The starting design was a 125-residue nanobody that sat with its CDR2 along a strand of the target, a MoaD/ThiS family protein from Eubacteriales, while CDR3 and part of the framework covered a neighbouring proline-containing loop. All structures and binding effects here came from computation, not measurement.

Target sequence: MEITVELKGYLARYAPPGARDGRFGLVIKSGTTVKDVLKQISLAEQYTGLLLINGQKGKKADRLQQGDVVTIFPLVAGG

Starting binder: QVQLQESGGGTVQPGGSLKLSCSAAPEIISSIHSMGWFRQAPGQEREFVAGIILEGDIAYYADSVKGRFTISRDNAMNAVYLQMNSVKAEDTAVYYCAATLKSGNTLGLNGYNYWGQGTQVTVSS

Predicted complex (target, then binder):
């Protein structure tokens, strides 16, 4: 099944080659979670902030579905 | 010494199909995080084509080949394949197999530490 990942801000540097502004598609197996995707793309959880699935707040344990758009914002310090 | 070996290149007509293979040397298999394909036409910069993360078989594609090319692997053979369908003249290039390492922490271009010598694909009418 296919999903879209959007890495916002400085997280875009972790996207694979060919990504456009931190946006890229992944072909994944059924039962894959957001946490699995973060592990597989080598994005450390300590750098992630807000997580959206299809524009709504999601959780790292959420299982992904065909066509999901996962948006990940960086964890930022105040200032 | 050759760590990644491509095969399967050749000449194919527009609209046709071709399957590329890449095998990794046994001594590096356990260190590989992902394998992928890049291509370079004369006078062009090297362009990403497709990649696969070996743990979980997660695949990703450049927009220009999505829906036409499929990347896959054979765990028993330590090989990665690129099935090229509906090929176009612009697919003509030298295709390079490449791999990122588990120690590398990135899927970006700079994370690719092993490269094959390349195999020529020519789409000719």
């Amino acid at each position: 099944m296919e999903i879209t990942v959007e890495l916002k801000g400085y997280l875009a540097r972790y996207a694979p080659p060919g990504a456009r502004d931190g946006r890229f598609g992944l072909v994944i197996k059924s039962g894959t979670t957001v946490k699995d995707v973060l592990k597989q793309i080598s994005l450390a959880e300590q750098y992630t902030g807000l997580l959206l699935i299809n524009g709504q707040k999601g959780k790292k344990a959420d299982r992904l579905q065909q066509g999901d758009v996962v948006t990940i914002f960086p964890l930022v310090a105040g200032g | 010494q050759v760590q990644l070996q491509e095969s399967g290149g050749g000449t194919v007509q527009p609209g046709g199909s071709l399957k590329l293979s890449c095998s990794a040397a046994p001594e590096i298999i356990s260190s590989i995080h992902s394998m992928g394909w890049f291509r370079q036409a004369p006078g062009q910069e090297r362009e990403f084509v497709a990649g696969i993360i070996l743990e979980g078989d997660i695949a990703y594609y450049a927009d220009s080949v999505k829906g036409r090319f499929t990347i896959s692997r054979d765990n028993a053979m330590n090989a990665v394949y690129l099935q090229m369908n509906s090929v176009k003249a612009e697919d003509t290039a030298v295709y390079y197999c490449a791999a990122t390492l588990k120690s590398g922490n990135t899927l970006g271009l700079n994370g690719y530490n092993y490269w094959g010598q390349g195999t020529q694909v020519t789409v000719s009418s």

With each chain numbered sequentially, not by an antibody scheme, binder Ala59 made a backbone hydrogen bond to target Val27. Binder Ile58, Tyr60 and Leu107 shared a hydrophobic patch formed by target Pro16, Leu26, Ile28 and Ile41, and binder Phe38, Phe48 and Tyr112 surrounded target Pro17. Binder His33 and Ile53 met target Gln40 near the end of a helix, and salt bridges completed the interface.

Once A59G was introduced in CDR2, the nanobody became a weaker predicted binder. Glycine kept the backbone bond to target Val27, though binder His33 stopped leaning on target Gln40. The extra flexibility may have made the paired backbone costlier to order.

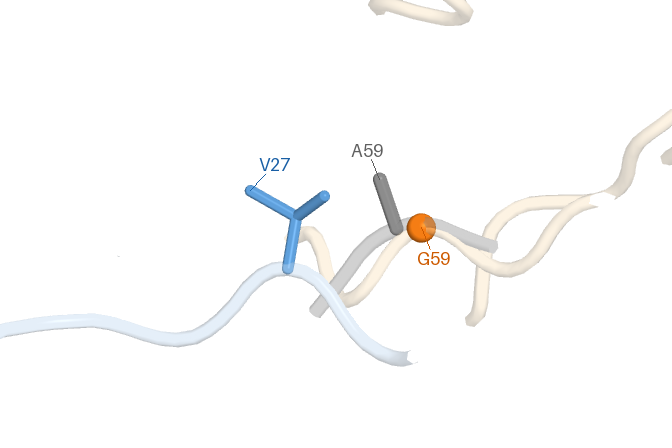
A59G beside target Val27, with the old side chain gray, the new one orange and target residues blue. Only one of the repeated predictions is pictured each time, with dashes for its possible hydrogen bonds; the description keeps to bonds found in a majority of the models.

The A59L and T106G mutant was predicted to be tighter than the start and became the current lead. Leu59 kept the backbone bond and laid its side chain against target Val27, replacing binder Tyr61 there. In CDR3, Gly106 grazed target Tyr14, Ile41 and Ser42, where threonine had brushed only Ser42. Leucine suits a valine neighbour, but either swap could have been responsible.

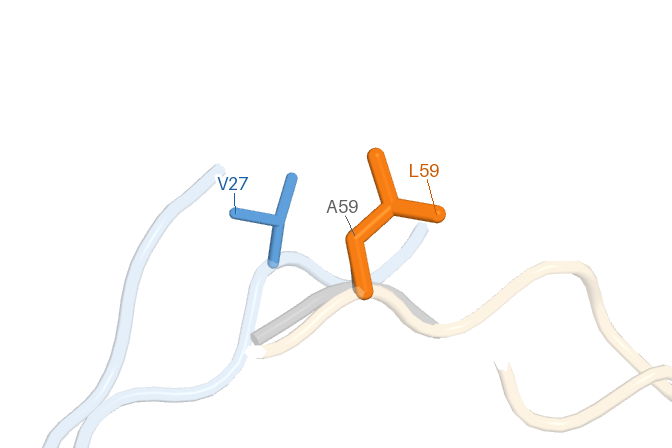
A59L beside target Val27.

Binding was computed for E55T with G108Q, which neither helped nor hurt, so the lead stayed. Binder position 55 traded a salt bridge with target Lys39 for a hydrogen bond to target Gln40. In CDR3, Gln108 rested against target Arg13 and bonded to its backbone, where glycine had only skimmed. Gains and losses may have cancelled.

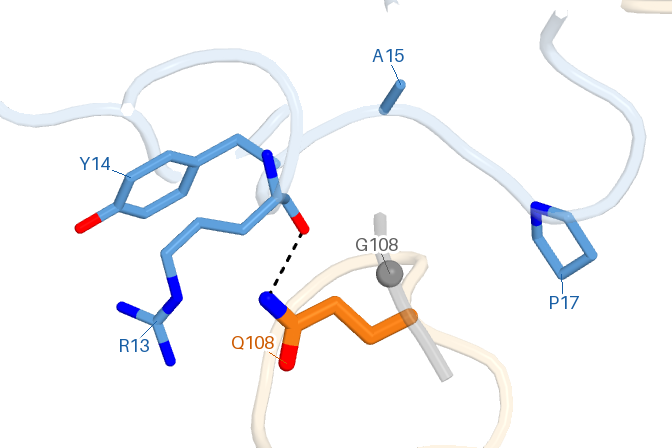
G108Q with target Arg13, Tyr14, Ala15 and Pro17.

All told, the N113D mutant was predicted to bind more weakly. Neither side chain at this CDR3 position steadily touched the target, and binder Glu55 actually gained contact with target Gln40, so the contacts did not explain the loss.

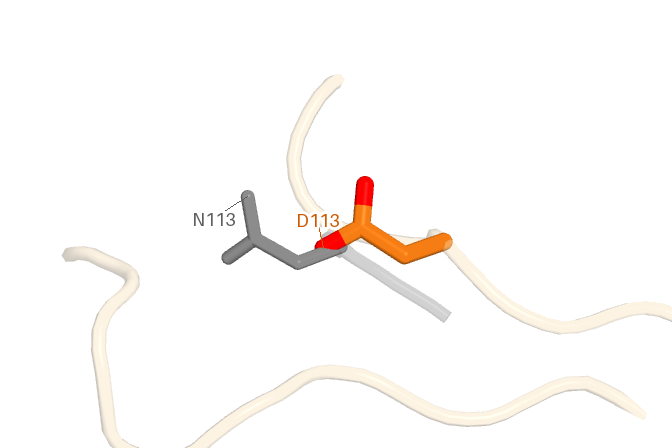
N113D, with no target residue close enough to draw.

The modelled interaction of the Y60D and L107Y mutant lost a great deal of strength against the lead. Binder Tyr60 had covered target Pro16 and Leu26, while binder Leu107 had touched target Pro16 and Ile41 and paired backbones with target Tyr14. The mutant could not be placed reliably. A charge on that greasy patch and an oversized ring were both plausible causes.

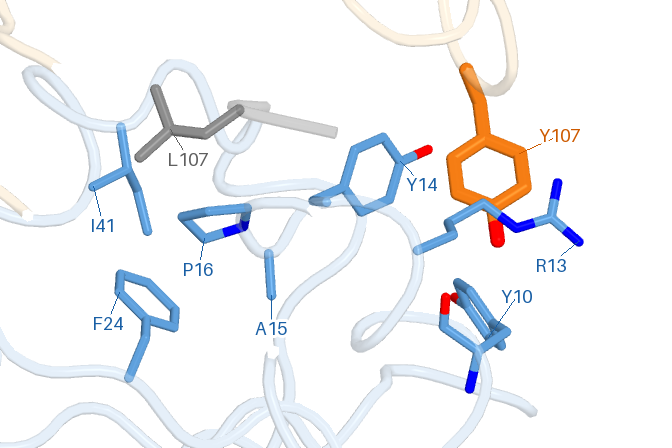
L107Y laid onto the earlier design's pose, near target Tyr14, Pro16, Phe24 and Ile41.

With M35V in CDR1, the predicted binding became neither tighter nor weaker. Neither methionine nor valine had a lasting contact with the target, and methionine stayed.

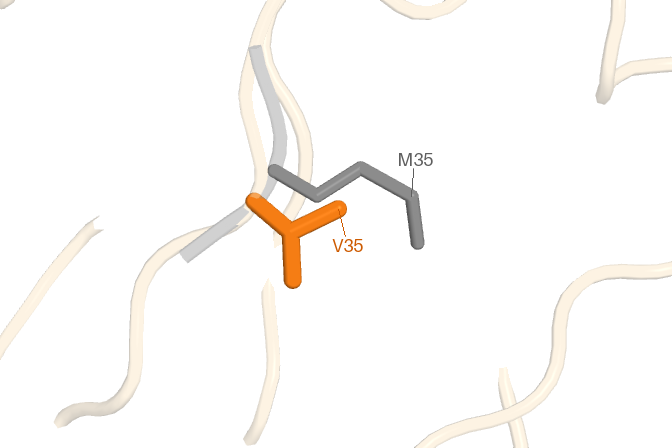
M35V, with no target residue within drawing range.

The G108W and L109F mutant was expected to be looser than the lead. Both CDR3 positions had made only glancing contact. Now Trp108 lay against target Pro16, Phe24, Leu26 and Ile41, and Phe109 against target Pro16 and Pro17. However, binder Leu107 exchanged target Pro16 for Tyr14, and binder Phe38 lost target Pro17. The rings seemed to compete for surface that was already well covered.

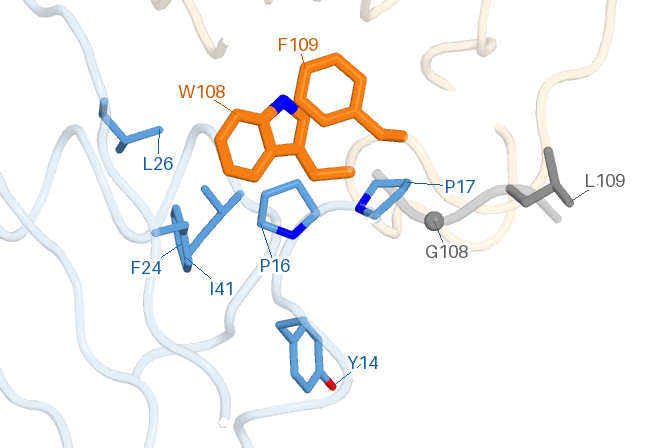
G108W and L109F near target Pro16, Pro17, Phe24, Leu26 and Ile41, with the old binder laid onto the new pose.

Next came H33R with N113G, which helped predicted binding, and both were carried forward. In CDR1, histidine had bonded to the backbone of target Gln40, whereas arginine lay along target Ser42. The backbone of binder Gly104 also gained a hydrogen bond to that serine. Position 113 still made no steady contact, which points toward the arginine, although the swaps were not separated.

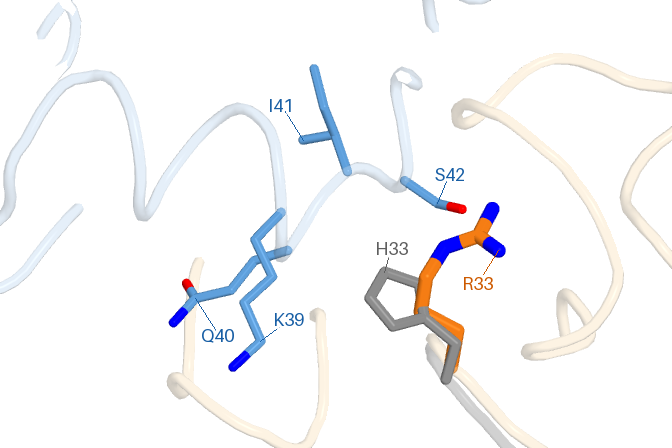
H33R with target Lys39, Gln40, Ile41 and Ser42.

The T100I mutant was computed to bind more strongly and took over as the lead. Neither residue at this CDR3 position held onto the target, but binder Leu107 now reached target Phe24. Isoleucine may have acted indirectly, shaping the loop so that the leucine seated better.

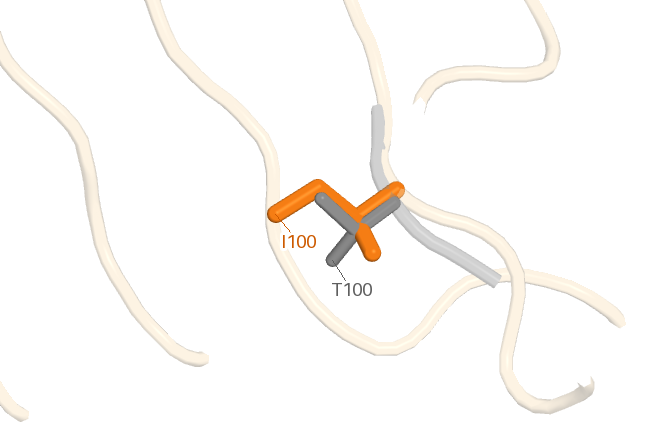
T100I, with no target residue near enough to show.

The predicted interaction of the R33Y mutant lost strength against the lead. Tyrosine left target Ser42 to rest on target Gln40 and bond to its backbone. Binder Leu109 picked up target Tyr14, Pro16 and Phe24, but binder Ile53, Glu55 and Gly104 lost contacts with target Ile41, Gln40 and Ser42, respectively. The grip around the helix end apparently mattered more than those additions.

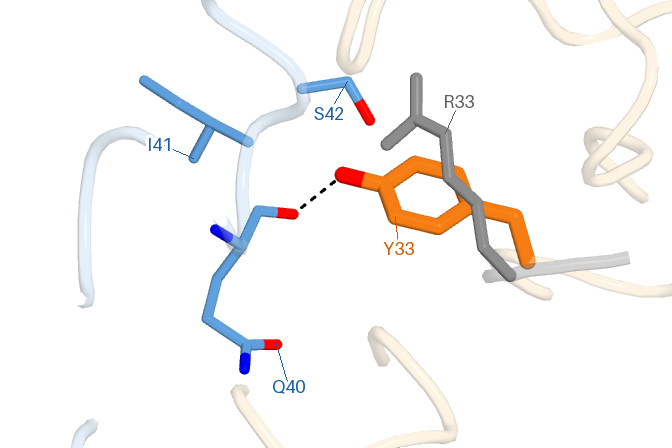
R33Y with target Gln40, Ile41 and Ser42.

Once D57N and N105G were introduced, the modelled binder was neither tighter nor weaker, and neither swap was kept. Binder position 57 just brushed target Val27 either way. Gly105 gave up asparagine's close fit against target Tyr14, and binder Gly104 lost its bond to target Ser42, suggesting that these contacts were dispensable here.

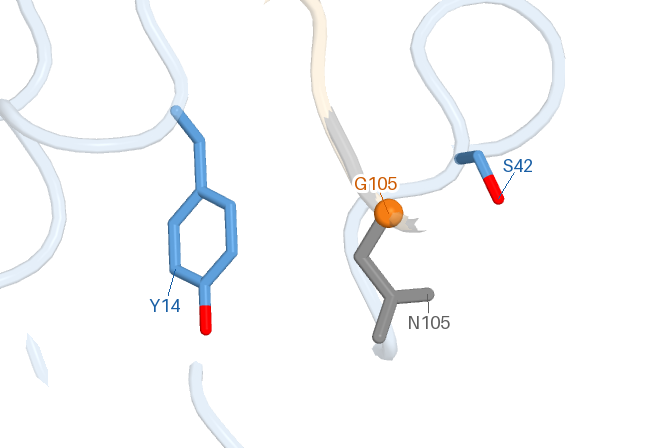
N105G with target Tyr14 and Ser42.

The E55L and G106F mutant was predicted to be far looser than the lead. Leu55 still touched target Gln40, as glutamate had. Phe106 leaned on target Ile41 but forfeited glycine's backbone bonds to target Ile41 and Ser42. Binder Leu107, Phe48 and Gly104 also lost contacts, although binder Arg33 gained a bond to target Ser42. The ring probably obstructed the close approach of CDR3, though removing the charge at 55 may have contributed.

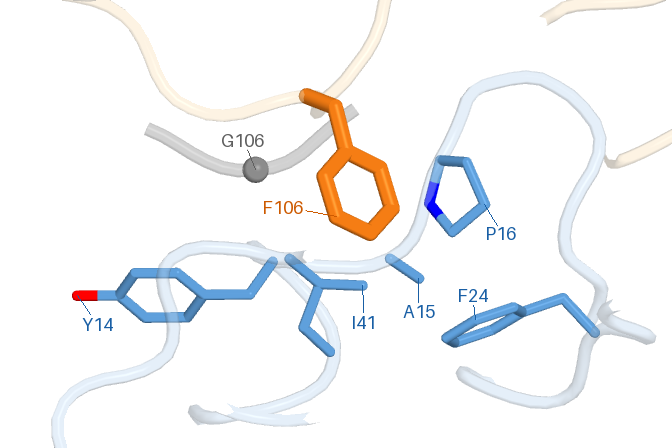
G106F near target Tyr14, Pro16, Phe24 and Ile41, with the old binder laid onto the new pose.

Binding was modelled for R33Y with G108T, which hurt it badly. Binder Arg33 had lain along target Ser42, and binder Gly108 had skimmed the stretch around target Tyr14. No trustworthy placement emerged, so the new contacts were unknown. Since R33Y alone had cost less, threonine likely added to the damage, perhaps through its branched side chain.

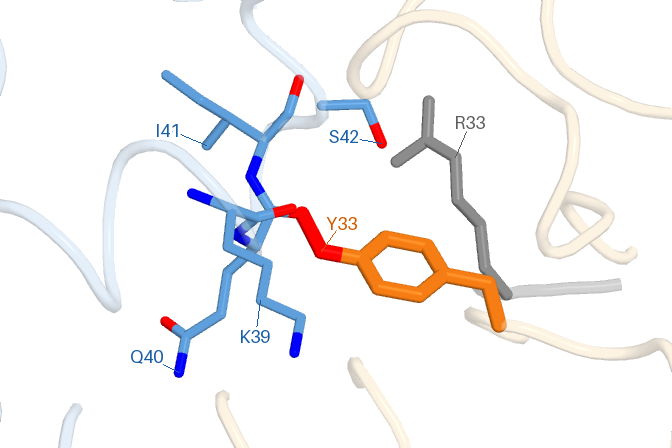
R33Y near target Lys39, Gln40, Ile41 and Ser42.

Overall, the I53Y and G104I mutant was predicted to bind much more weakly. Tyr53 touched target Gln40 and Ile41, as isoleucine had. Ile104 lost glycine's bond to target Ser42, binder Gly106 came unpaired from target Ile41, and binder Phe48 left target Pro16. Gains, including a salt bridge from binder Asp57 to target Lys29, did not compensate. Either swap could have pushed CDR3 out of position.

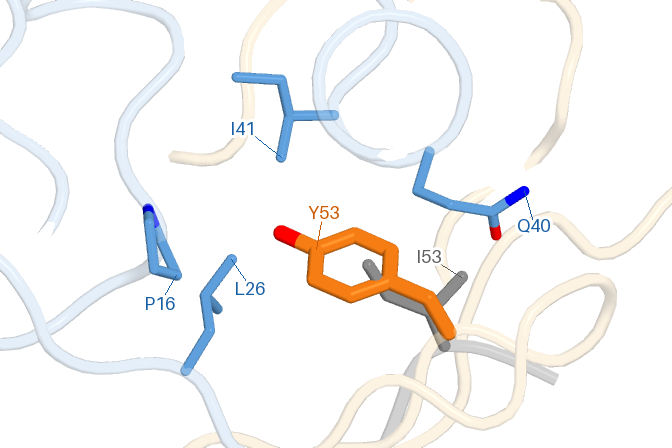
I53Y with target Pro16, Leu26, Gln40 and Ile41.

The computed interaction of the I58V and G104R mutant gained strength over the lead, and both swaps were kept. The smaller Val58 retained isoleucine's contacts with target Leu26, Ile28 and Gln40. Arg104 only grazed target Ser42, to which glycine had bonded, and binder Glu55 slipped off target Gln40. These contacts did not account for the gain.

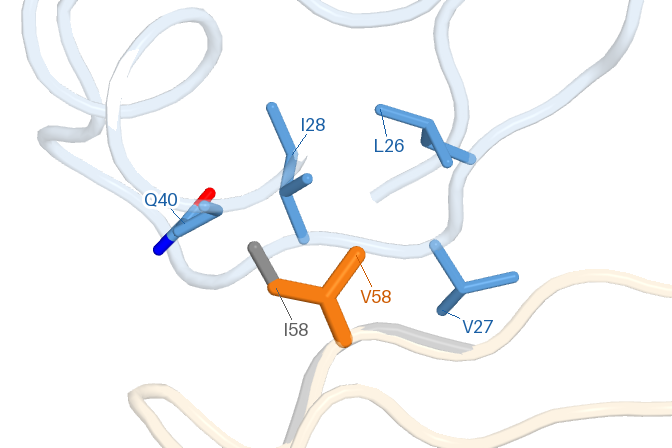
I58V with target Leu26, Val27, Ile28 and Gln40.

With G56N and L59S in CDR2, the nanobody became a weaker predicted binder. Asn56 settled against target Gln40, which glycine had hardly reached, and binder Leu109 gained target Pro17, while binder Ile53 lost target Ile41. Ser59 kept the backbone bond to target Val27 but lost leucine's side-chain contact. That fits a preference for hydrophobic bulk at 59, without clearing the asparagine.

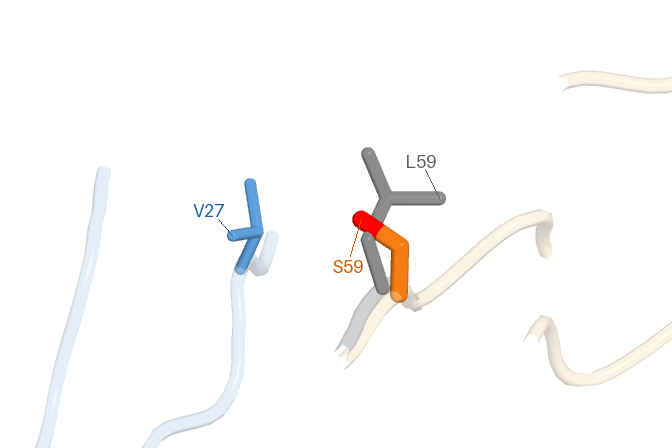
L59S beside target Val27.

The R33L and I53Y mutant was expected to be looser than the lead. Binder Arg33 had by now been bonding to the backbone of target Gln40 and Ile41; leucine, with no side-chain donor, kept only the contact with target Ser42. Tyr53 held target Ile41 but lost Gln40, binder Asn105 let go of target Tyr14 and Ser42, and binder Phe48 left target Pro16. The lost hydrogen bonds were a plausible cause, as was the larger tyrosine.

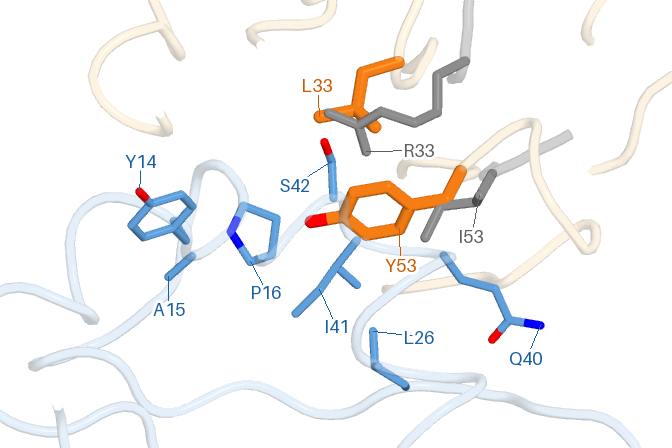
I53Y and R33L near target Tyr14, Pro16, Gln40, Ile41 and Ser42.

The best design overall carried H33R, I58V, A59L, T100I, G104R, T106G and N113G. It was predicted to bind far better than the start, with a confidently modelled interface.

Final binder: QVQLQESGGGTVQPGGSLKLSCSAAPEIISSIRSMGWFRQAPGQEREFVAGIILEGDVLYYADSVKGRFTISRDNAMNAVYLQMNSVKAEDTAVYYCAAILKSRNGLGLNGYGYWGQGTQVTVSS

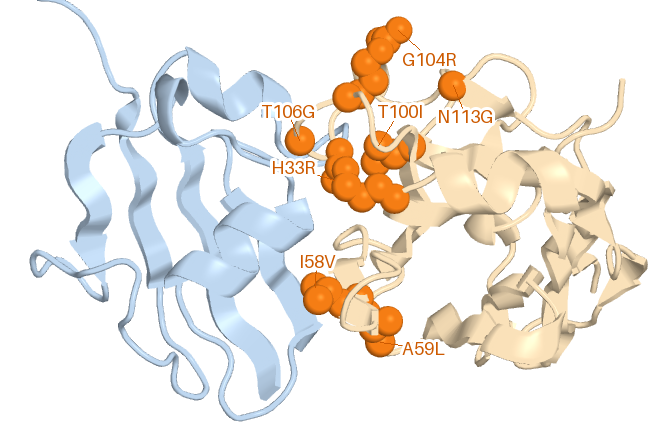
The whole final complex, with the target pale blue, the binder pale orange and side chains that differ from the start as orange spheres.

The predictions favor a binder that pairs backbones with this target and covers its hydrophobic patch without crowding. In CDR2, that means leucine at 59 against target Val27, a compact aliphatic at 58 over target Leu26 and Ile28, isoleucine at 53, and tyrosine at 60 over target Pro16 and Leu26. In CDR3, they favor glycine at 106 against the backbone of target Ile41 and Ser42, and leucine at 107 among target Pro16, Phe24 and Ile41, apparently supported by isoleucine at 100. Arginine at 33 offers hydrogen bonds to the helix end, while framework phenylalanines 38 and 48 cover the target's prolines.

They disfavor glycine at 59, tyrosine at 33 and aspartate at 113. On the less certain evidence of paired swaps, they also argue against aspartate at 60, serine at 59, and aromatic rings at 53 or from 106 to 109, even where those rings add contacts.